# Reading a minibinder's interface with XerC

The target is bacterial tyrosine recombinase XerC: MTHDIMDFIEYIHNEKQTSKNTEVSYERDLRKMNEYLEAQNVYGVSAVTETNLNAYVMFLEREGRKPATVSRSIASMKAFFHFLEKERRIESDPAWRLKAPKIEKTMPRILTTEEVTLLLEQPSGNTPKELRDKAMLELLYATGIRVSELISLKVSDLNLQMEYVICTDIHKERIIPFGNVAREALTRYMQDGRDHLISQADCPWLFTNCTGGAMSRQGFWKLIKFYGKKAGIESEITPHTLRHSFAAHLISNGADLKSVQEMLGHSDISTTQIYSQMGQGRIREVYLKAHPRG

The starting design is a 77-residue minibinder: DEDEEERNREILKFFVNLYLGEDDDDYDGEDDEEYLDNRFYAILWLISYARSLGLSDELEKLYKQVGIDYDPYASLE

Computed backbone of the complex, before any changes:
Amino acid sequence: MTHDIMDFIEYIHNEKQTSKNTEVSYERDLRKMNEYLEAQNVYGVSAVTETNLNAYVMFLEREGRKPATVSRSIASMKAFFHFLEKERRIESDPAWRLKAPKIEKTMPRILTTEEVTLLLEQPSGNTPKELRDKAMLELLYATGIRVSELISLKVSDLNLQMEYVICTDIHKERIIPFGNVAREALTRYMQDGRDHLISQADCPWLFTNCTGGAMSRQGFWKLIKFYGKKAGIESEITPHTLRHSFAAHLISNGADLKSVQEMLGHSDISTTQIYSQMGQGRIREVYLKAHPRG
Amino acid sequence: DEDEEERNREILKFFVNLYLGEDDDDYDGEDDEEYLDNRFYAILWLISYARSLGLSDELEKLYKQVGIDYDPYASLE
């Protein structure tokens, strides 16, 4: 039923103006459902029964999938089969009566400033890897940039003396300040760590893996999980947890929403147009007033 | 109350951008199950938050953004 799934994704993209990762989430969940159903010799959307979908839900639970994954899969199946019934591709919706496990509807996880301090202190040794890990964590929290942006930084994007990084998105740049703590960690990394990790002296990447190539997103995600566990932080954390904590900490310390959006890269305004001293000065003032490590 | 409602709309829009607007091309689909699960939790919380604030227009926009014709999350409340 891959064709039906892709028709559904196209429908929500065009008619509902959904976000990209919402579409990715639906497609991933529905493709996994299709793989299971085909393994059970269920082919085509008209052959799917409520019993088949309940068996799939039980299969996910027996594999030890988290309640959120099961609930998300159910929501995806309900949306998909509802679309098929509306389009008259099936006579009745087999997902209509599916029941999800109960989950709490709480605000997504935000680390306290104490938890962030604990996390950022875990890479405490002097090995090249630990110096890199310290610099990466300190810079990530200091700037609130995306993990994809962090691992893509070049040495030329960093200004240690003026304490800023240049992040480049498609067709725009933004300048994001960092403070003394991040500068010190980066300085130690550049002096005593980086040259031991890179494979060639002209390596452009600020941060490299242990074989001298660019860091991968997955590699950094494993790094955060390792240090979160070492810190004794109760819940699993992701790179997004730290970025969300950055935003929440600035807001609770009085930063205006627009300035935080600019640091996060959510603004439509090109930073090339506001490369003026006024724009840079404003962002640095917000940082110094509100950032816990500024 | 109109000023409070407008402030609540701004706060809701900020959180929608924070949790749902971070989607970008670096998502590779592997080992990201936790990302998608956390995003799902954020969707549930944002729907509940918008509803608690009585922001019907913003709730409708949120339903469109997450691609639903009816509320499949209502059974999860």
């Amino acid at each position: 039923m891959t064709h039906d799934i892709m028709d559904f994704i196209e429908y929500i993209h065009n008619e509902k103006q959904t976000s990209k990762n919402t579409e990715v989430s639906y497609e991933r969940d529905l493709r996994k459902m299709n793989e299971y159903l085909e393994a059970q010799n269920v082919y085509g959307v008209s052959a799917v029964t409520e019993t088949n979908l309940n068996a799939y839900v039980m299969f996910l639970e027996r594999e030890g999938r988290k309640p959120a994954t099961v609930s998300r899969s159910i929501a995806s199946m309900k949306a998909f089969f509802h679309f098929l019934e509306k389009e008259r591709r099936i006579e009745s919706d087999p997902a209509w009566r599916l029941k999800a496990p109960k989950i709490e509807k709480t605000m997504p996880r935000i680390l306290t400033t104490e938890e962030v301090t604990l996390l950022l202190e875990q890479p405490s040794g002097n090995t090249p890897k630990e110096l890199r890990d310290k610099a990466m964590l300190e810079l990530l929290y200091a700037t609130g940039i995306r993990v994809s942006e962090l691992i893509s930084l070049k040495v030329s994007d960093l200004n240690l003396q003026m304490e800023y990084v240049i992040c480049t998105d498609i067709h725009k740049e933004r300048i994001i300040p960092f403070g003394n703590v991040a500068r010190e960690a980066l300085t130690r990394y550049m002096q005593d760590g980086r040259d031991h990790l890179i494979s060639q002296a002209d390596c452009p990447w600020l941060f490299t893996n242990c074989t001298g190539g660019a860091m991968s997103r997955q590699g950094f995600w494993k790094l955060i999980k390792f240090y979160g566990k070492k810190a004794g932080i109760e819940s699993e954390i992701t790179p997004h947890t730290l970025r969300h904590s950055f935003a929440a900490h600035l807001i609770s310390n009085g930063a205006d929403l627009k300035s935080v959006q600019e640091m996060l890269g959510h603004s439509d305004i090109s930073t090339t147009q506001i490369y003026s001293q006024m724009g840079q000065g404003r962002i640095r003032e917000v940082y110094l007033k509100a950032h816990p490590r500024g | 109350d109109e000023d409070e409602e407008e402030r609540n709309r701004e706060i809701l829009k900020f959180f929608v951008n924070l949790y749902l607007g971070e989607d970008d091309d670096d998502y590779d689909g592997e080992d990201d199950e936790e990302y998608l699960d956390n995003r799902f939790y954020a969707i549930l919380w944002l729907i509940s938050y918008a509803r608690s604030l009585g922001l019907s227009d913003e709730l409708e926009k949120l339903y469109k953004q997450v691609g639903i014709d009816y509320d499949p999350y209502a059974s999860l409340e």

The binder's first helix lies against a largely nonpolar target patch around A247, I251 and L257. An acidic loop leads into its second helix, which meets the target's basic R28 and R72 and the stretch from I103 to P108. The binder's last helix sits near target A75.

All structures and binding effects here are predicted by computer, and none is measured in a laboratory. Each round modifies the parent, the best design so far. Residues belong to the binder unless marked as the target's.

## Round 1: E77D

E77, the last residue, rests against target K105 and hydrogen-bonds to it through the backbone. Is E77D a gain-of-affinity substitution?

No, predicted affinity is about the same, and the parent stays. The shorter aspartate forms a salt bridge with target K105, apparently an even trade.

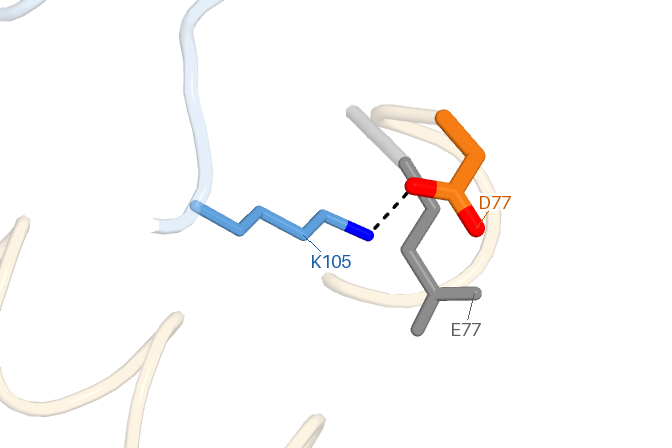
E77D beside target K105, with the old side chain in gray, the new one in orange and target residues in blue. Only one of the repeated predictions is pictured each time, with dashes for its possible hydrogen bonds; the text counts only contacts that most of the models share.

## Round 2: D26Y+D37E

The loop residue D26 hydrogen-bonds to the backbone of target S148. In helix 2, D37 touches target A68, hydrogen-bonds to target T69 and pairs with target R72. Does D26Y+D37E damage binding?

It does; modelled binding suffers. The tyrosine lies against target N21 and V24 instead, while the longer E37 keeps target T69 but loses the salt bridge. Either lost polar contact could be responsible.

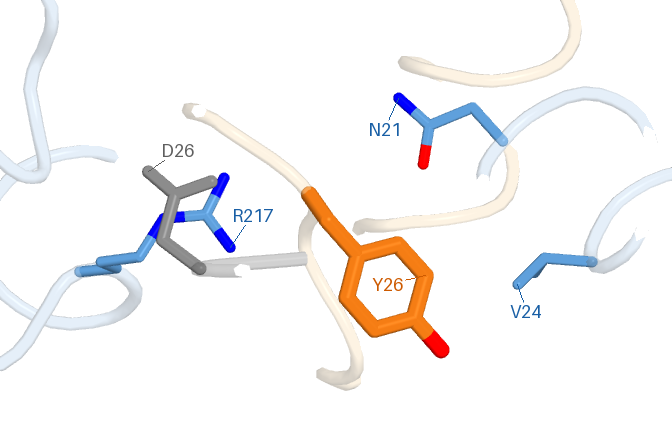
D26Y near target N21, V24 and R217, with the old binder laid onto the new pose.

## Round 3: R39K

R39, in helix 2, hydrogen-bonds to target S19 and T22 and leans on target N21. Might the R39K variant bind more poorly?

Yes, poorer binding is expected. Lysine keeps the charge but only grazes target N21, suggesting that a snug fit matters more here than positive charge.

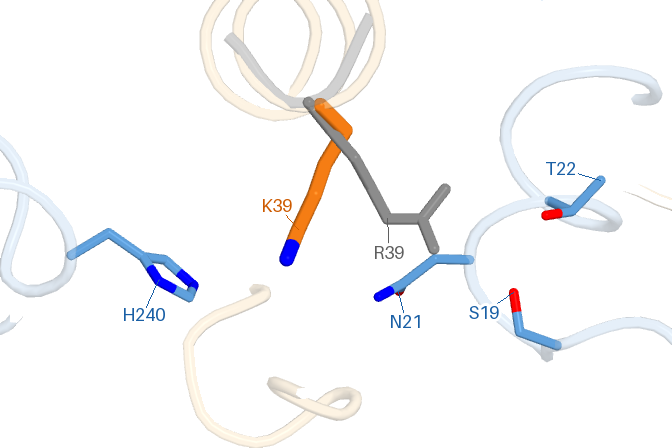
R39K with target S19, N21, T22 and H240.

## Round 4: E10R+W45Y

E10, in helix 1, just brushes target L257. W45, in helix 2, covers target T106, M107 and P108. Should E10R+W45Y be avoided?

Yes, predicted binding drops sharply. The variant has no reliable placement on the target, so its contacts cannot be read. Losing tryptophan's broad ring is a plausible cause, but the charge reversal may also contribute.

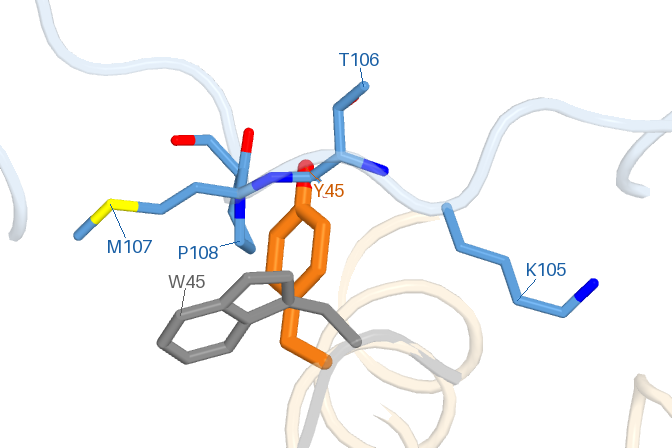
W45Y near target K105, T106, M107 and P108, with the variant laid onto the parent's pose.

## Round 5: D24E+E30M+G67F

All of these positions lie in loops. D24 forms a salt bridge with target R146, E30 skims target Q218, and G67 lightly touches the target around K16 and Y26. Does D24E+E30M+G67F gain affinity?

No, it reduces predicted affinity. M30 reaches target W221, but E24 loses the salt bridge and F67 finds little to touch. The missing charge pair or the loss of glycine's flexibility may outweigh the new contact.

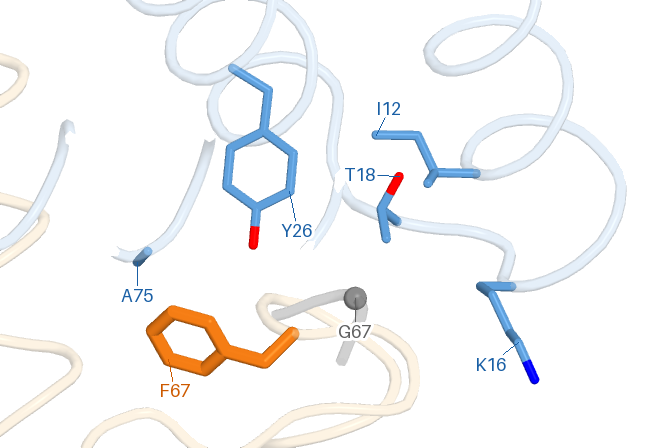
G67F with target I12, K16, T18, Y26 and A75.

## Round 6: L18N+E22T+P72F

L18, in helix 1, sits against target H244 and A247. E22 in the loop only grazes target R146, as P72 in helix 4 does target A75 and K78. Does L18N+E22T+P72F harm binding?

It does, in the prediction. N18 hydrogen-bonds to target H266, T22's backbone bonds to target N21, and F72 meets target A75 and A79. Giving up leucine's nonpolar contacts may cost more than these add, though no substitution is tested alone.

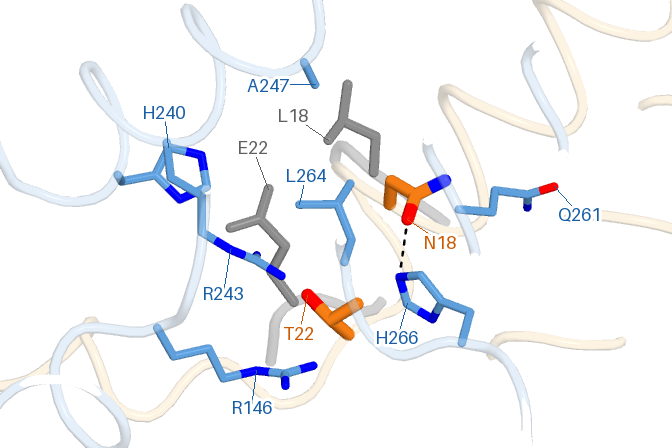
L18N and E22T amid target residues including R146, A247 and H266.

## Round 7: R39F

The parent's R39 still contacts target S19, N21 and T22. Might the R39F variant be expected to bind more poorly?

No; it should bind better by the prediction, and it becomes the parent. Phenylalanine gives up the hydrogen bonds but stays against target N21, and G67 gains a backbone bond to target S19. Given the lysine result, this position seems to reward a broad, flat group more than a charge.

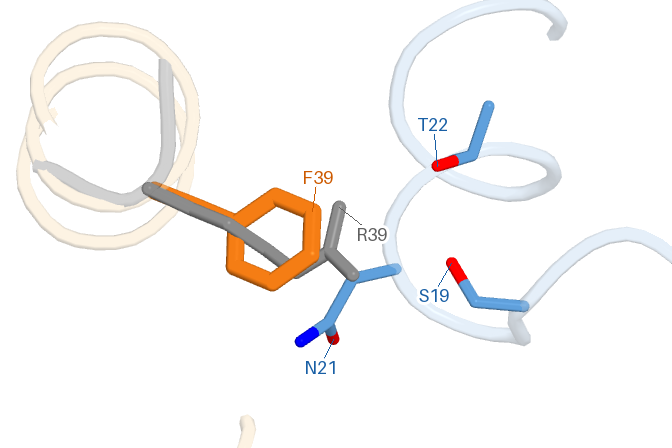
R39F with target S19, N21 and T22.

## Round 8: K13Y

K13, in helix 1, makes no lasting contact with the target. Should K13Y be avoided?

Yes, computed binding falls steeply. The tyrosine makes no lasting contact either, and although some contacts shift elsewhere, they do not explain so large a loss.

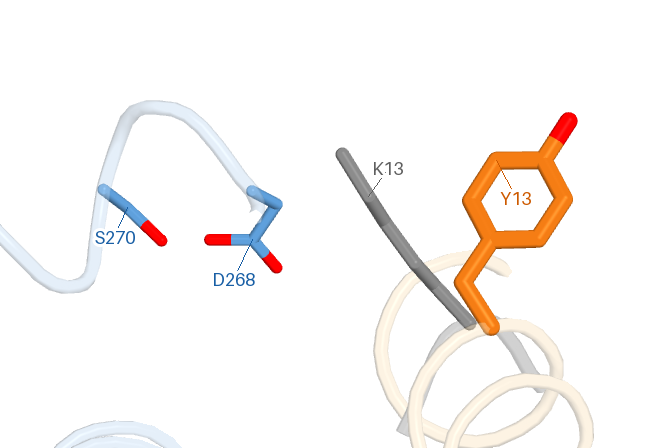
K13Y with target D268 and S270.

## Round 9: S48Y

S48, in helix 2, touches target K105. Is S48Y a gain-of-affinity substitution?

No, predicted affinity falls. Tyrosine touches the same lysine, while P72 and L76 lose contact with target A79 and I74, respectively. The bulky ring may nudge helix 4 out of place.

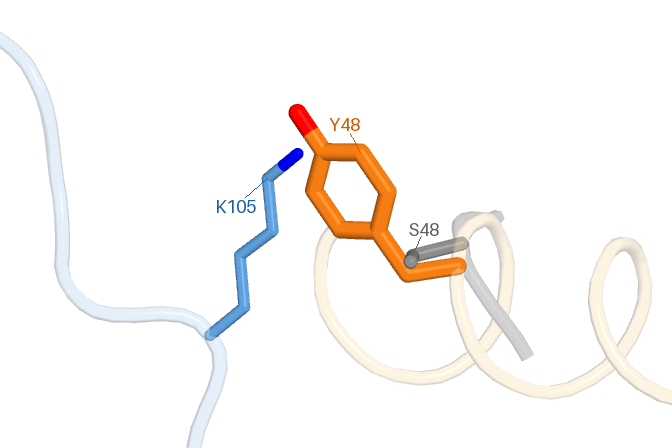
S48Y beside target K105.

## Round 10: F14L+E30N+Y35V

F14, in helix 1, spans target A247, I251, L257, V260 and Q261, and E30 skims target Q218. Y35, in helix 2, hydrogen-bonds to target N21 and lies against target W221 and H240. Does F14L+E30N+Y35V damage binding?

It does; predicted binding weakens. L14 reaches target L264 but lets go of target A247 and L257, N30 makes little contact, and V35 hardly reaches target N21. Shrinking both aromatic side chains is the likely cost.

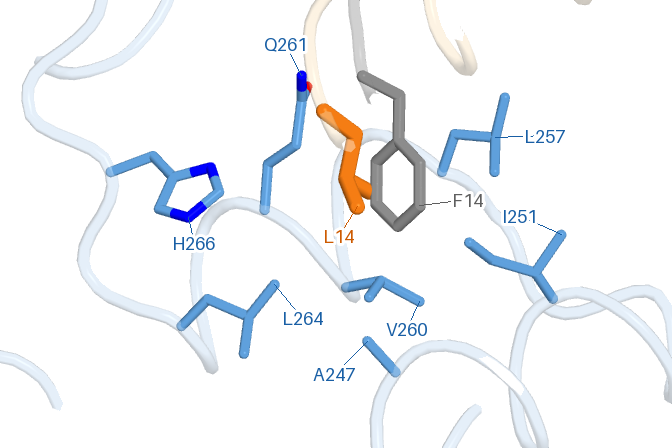
F14L in the target patch that includes A247, I251, L257, V260 and L264.

## Round 11: N17Y+Y19F+P72V

In helix 1, N17 has no stable target contact, while Y19 rests on target P108 and H244. P72 now touches target A79. Might N17Y+Y19F+P72V bind more poorly?

No; better binding is predicted, and all three substitutions enter the parent. Y17 lies against target H266 and bonds to it through the backbone, F19 keeps the tyrosine's partners, and V72 covers target A75 as well as A79. Added contact surface probably helps, but the credit cannot be divided.

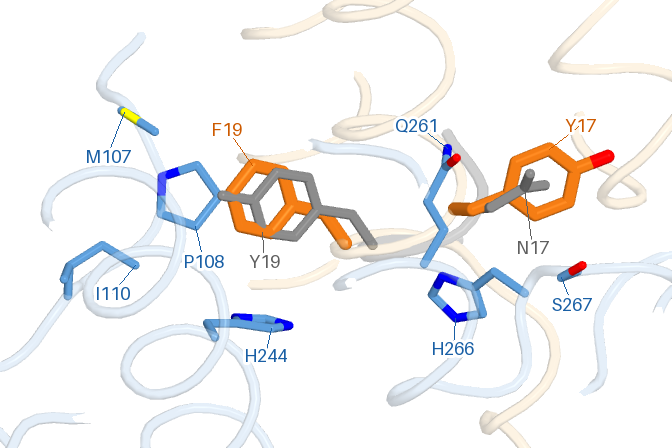
Y19F and N17Y with target residues including P108, H244 and H266.

## Round 12: D25R+E33V+D37K

D25, in the loop, brushes target S148. In helix 2, E33 forms salt bridges with target R28, R65 and R72, and D37 also pairs with that last arginine. Should D25R+E33V+D37K be avoided?

Yes, modelled binding drops. V33 cannot form salt bridges, R25 sits near target R217, and K37 sits near target K66. Trading attraction for repulsion on this basic surface is the probable reason.

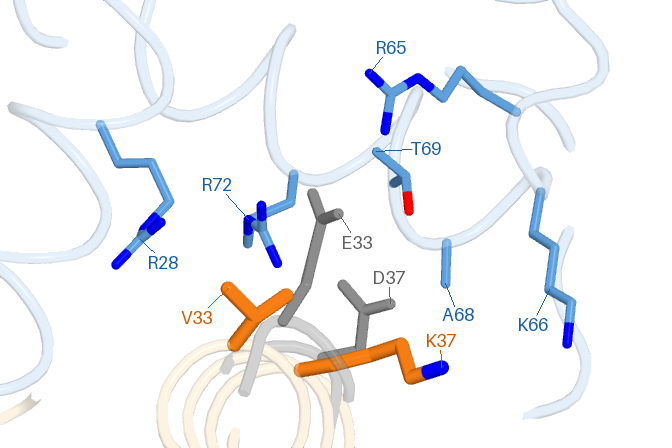
D37K and E33V with target residues including R28, R65, K66 and R72.

## Round 13: D26E

D26 now has only glancing contact with target S148 and R217. Does D26E gain affinity?

No, predicted affinity is essentially unchanged, and the parent stays. Glutamate keeps the charge and likewise only grazes target R217, so its extra length seems to add little.

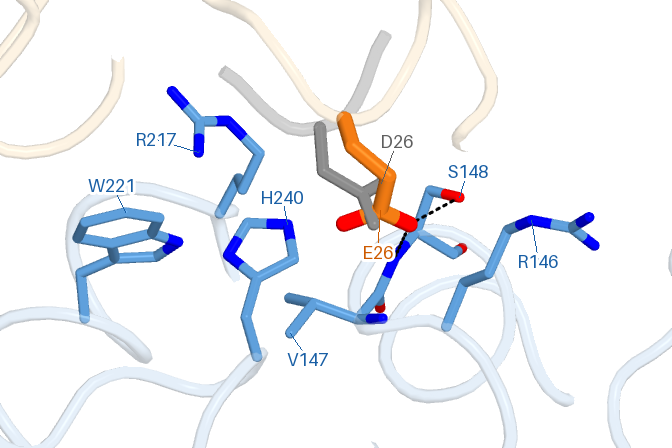
D26E with target residues including S148, R217 and H240.

## Round 14: D37T

D37 touches target A68, hydrogen-bonds to target T69 and forms a salt bridge with target R72. Does D37T damage binding?

It doesn't; predicted binding holds about steady, and the parent is retained. Threonine hydrogen-bonds to target R72, so a polar link to that arginine may suffice without a charge.

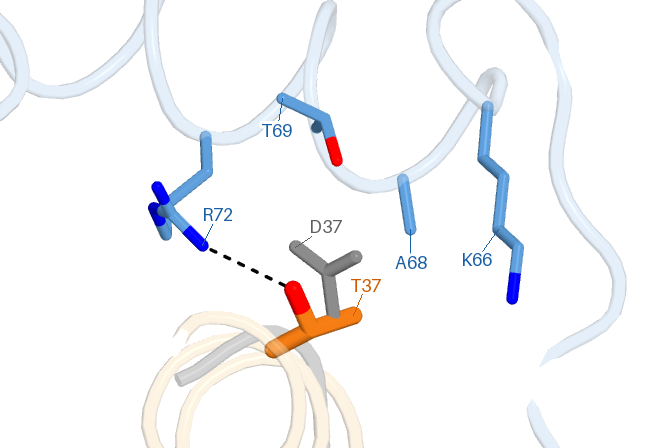
D37T with target K66, A68, T69 and R72.

## Round 15: F40H+Y41I

In helix 2, F40 rests against target S71 and R72, and Y41 against target A68 and I103. Might the F40H+Y41I variant bind more poorly?

No; it is expected to bind better and becomes the parent. H40 keeps its neighbors and adds hydrogen bonds to target S71 and the backbone of target R72. I41 touches target A68 and K105. A ring that can hydrogen-bond plausibly suits this polar spot, though the isoleucine may also contribute.

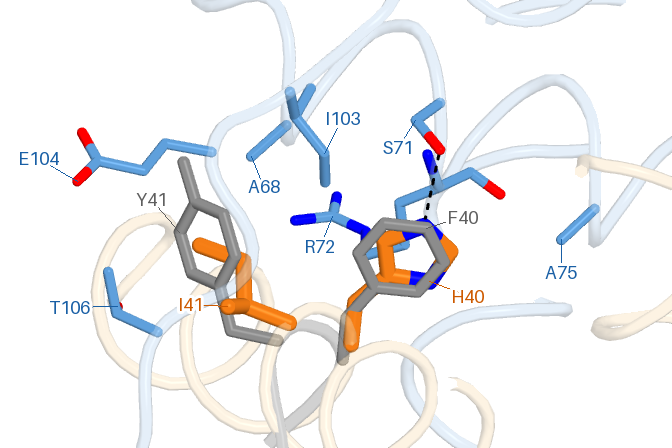
F40H and Y41I with target residues including A68, S71, R72 and I103.

## Round 16: F19Y+I41K+V72P

F19 contacts target M107, P108 and H244, I41 contacts target A68 and K105, and V72 covers target A75 and A79. Should F19Y+I41K+V72P be avoided?

Yes, predicted binding declines. Y19 loses target M107, K41 loses target K105, and P72 has no stable contact. Each gives up some contact, so any of them may contribute.

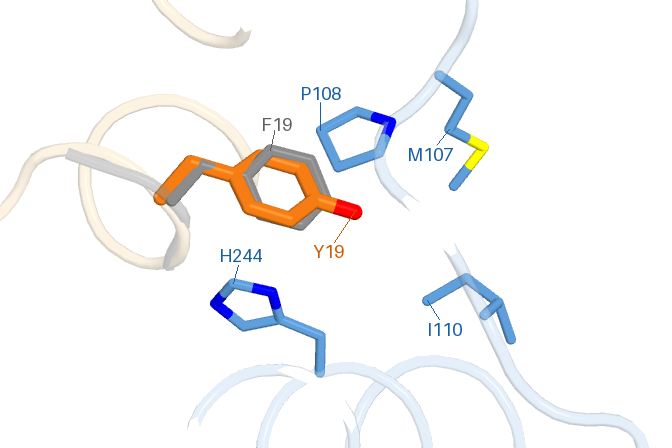
F19Y with target M107, P108, I110 and H244.

## The best design

The round 15 design is the best overall, with a confidently modelled interface and predicted binding far better than the start's. It carries N17Y+Y19F+R39F+F40H+Y41I+P72V.

Its sequence is: DEDEEERNREILKFFVYLFLGEDDDDYDGEDDEEYLDNFHIAILWLISYARSLGLSDELEKLYKQVGIDYDVYASLE

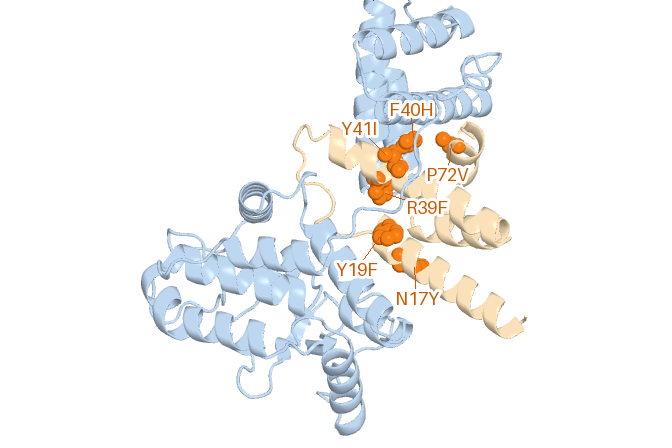
The final complex, with the target in pale blue, the binder in pale orange and side chains that differ from the start as orange spheres.

## What this target wants

On helix 1, the predictions favor large hydrophobic side chains: F14 on the target's I251 patch, Y17 at target H266, and L18 and F19 around target H244. On helix 2, they favor aromatic Y35 and F39 against target N21, a hydrogen-bonding ring at 40 beside target S71, nonpolar I41, and W45 along target K105 to M107. V72 on helix 4 covers target A75 and A79. Among these, only F39's benefit is shown in isolation.

The target's basic face appears to want acidic partners, notably E33 opposite target R28 and R72. Position 37 accepts aspartate or threonine, both of which reach target R72, while 26 and 77 accept either acid.

The predictions argue against lysine at 39 and tyrosine at 13 or 48. Less certainly, because these substitutions come in groups, they discourage positive charge at 25 or 37, a polar residue at 18, and smaller side chains at 14, 35 or 45.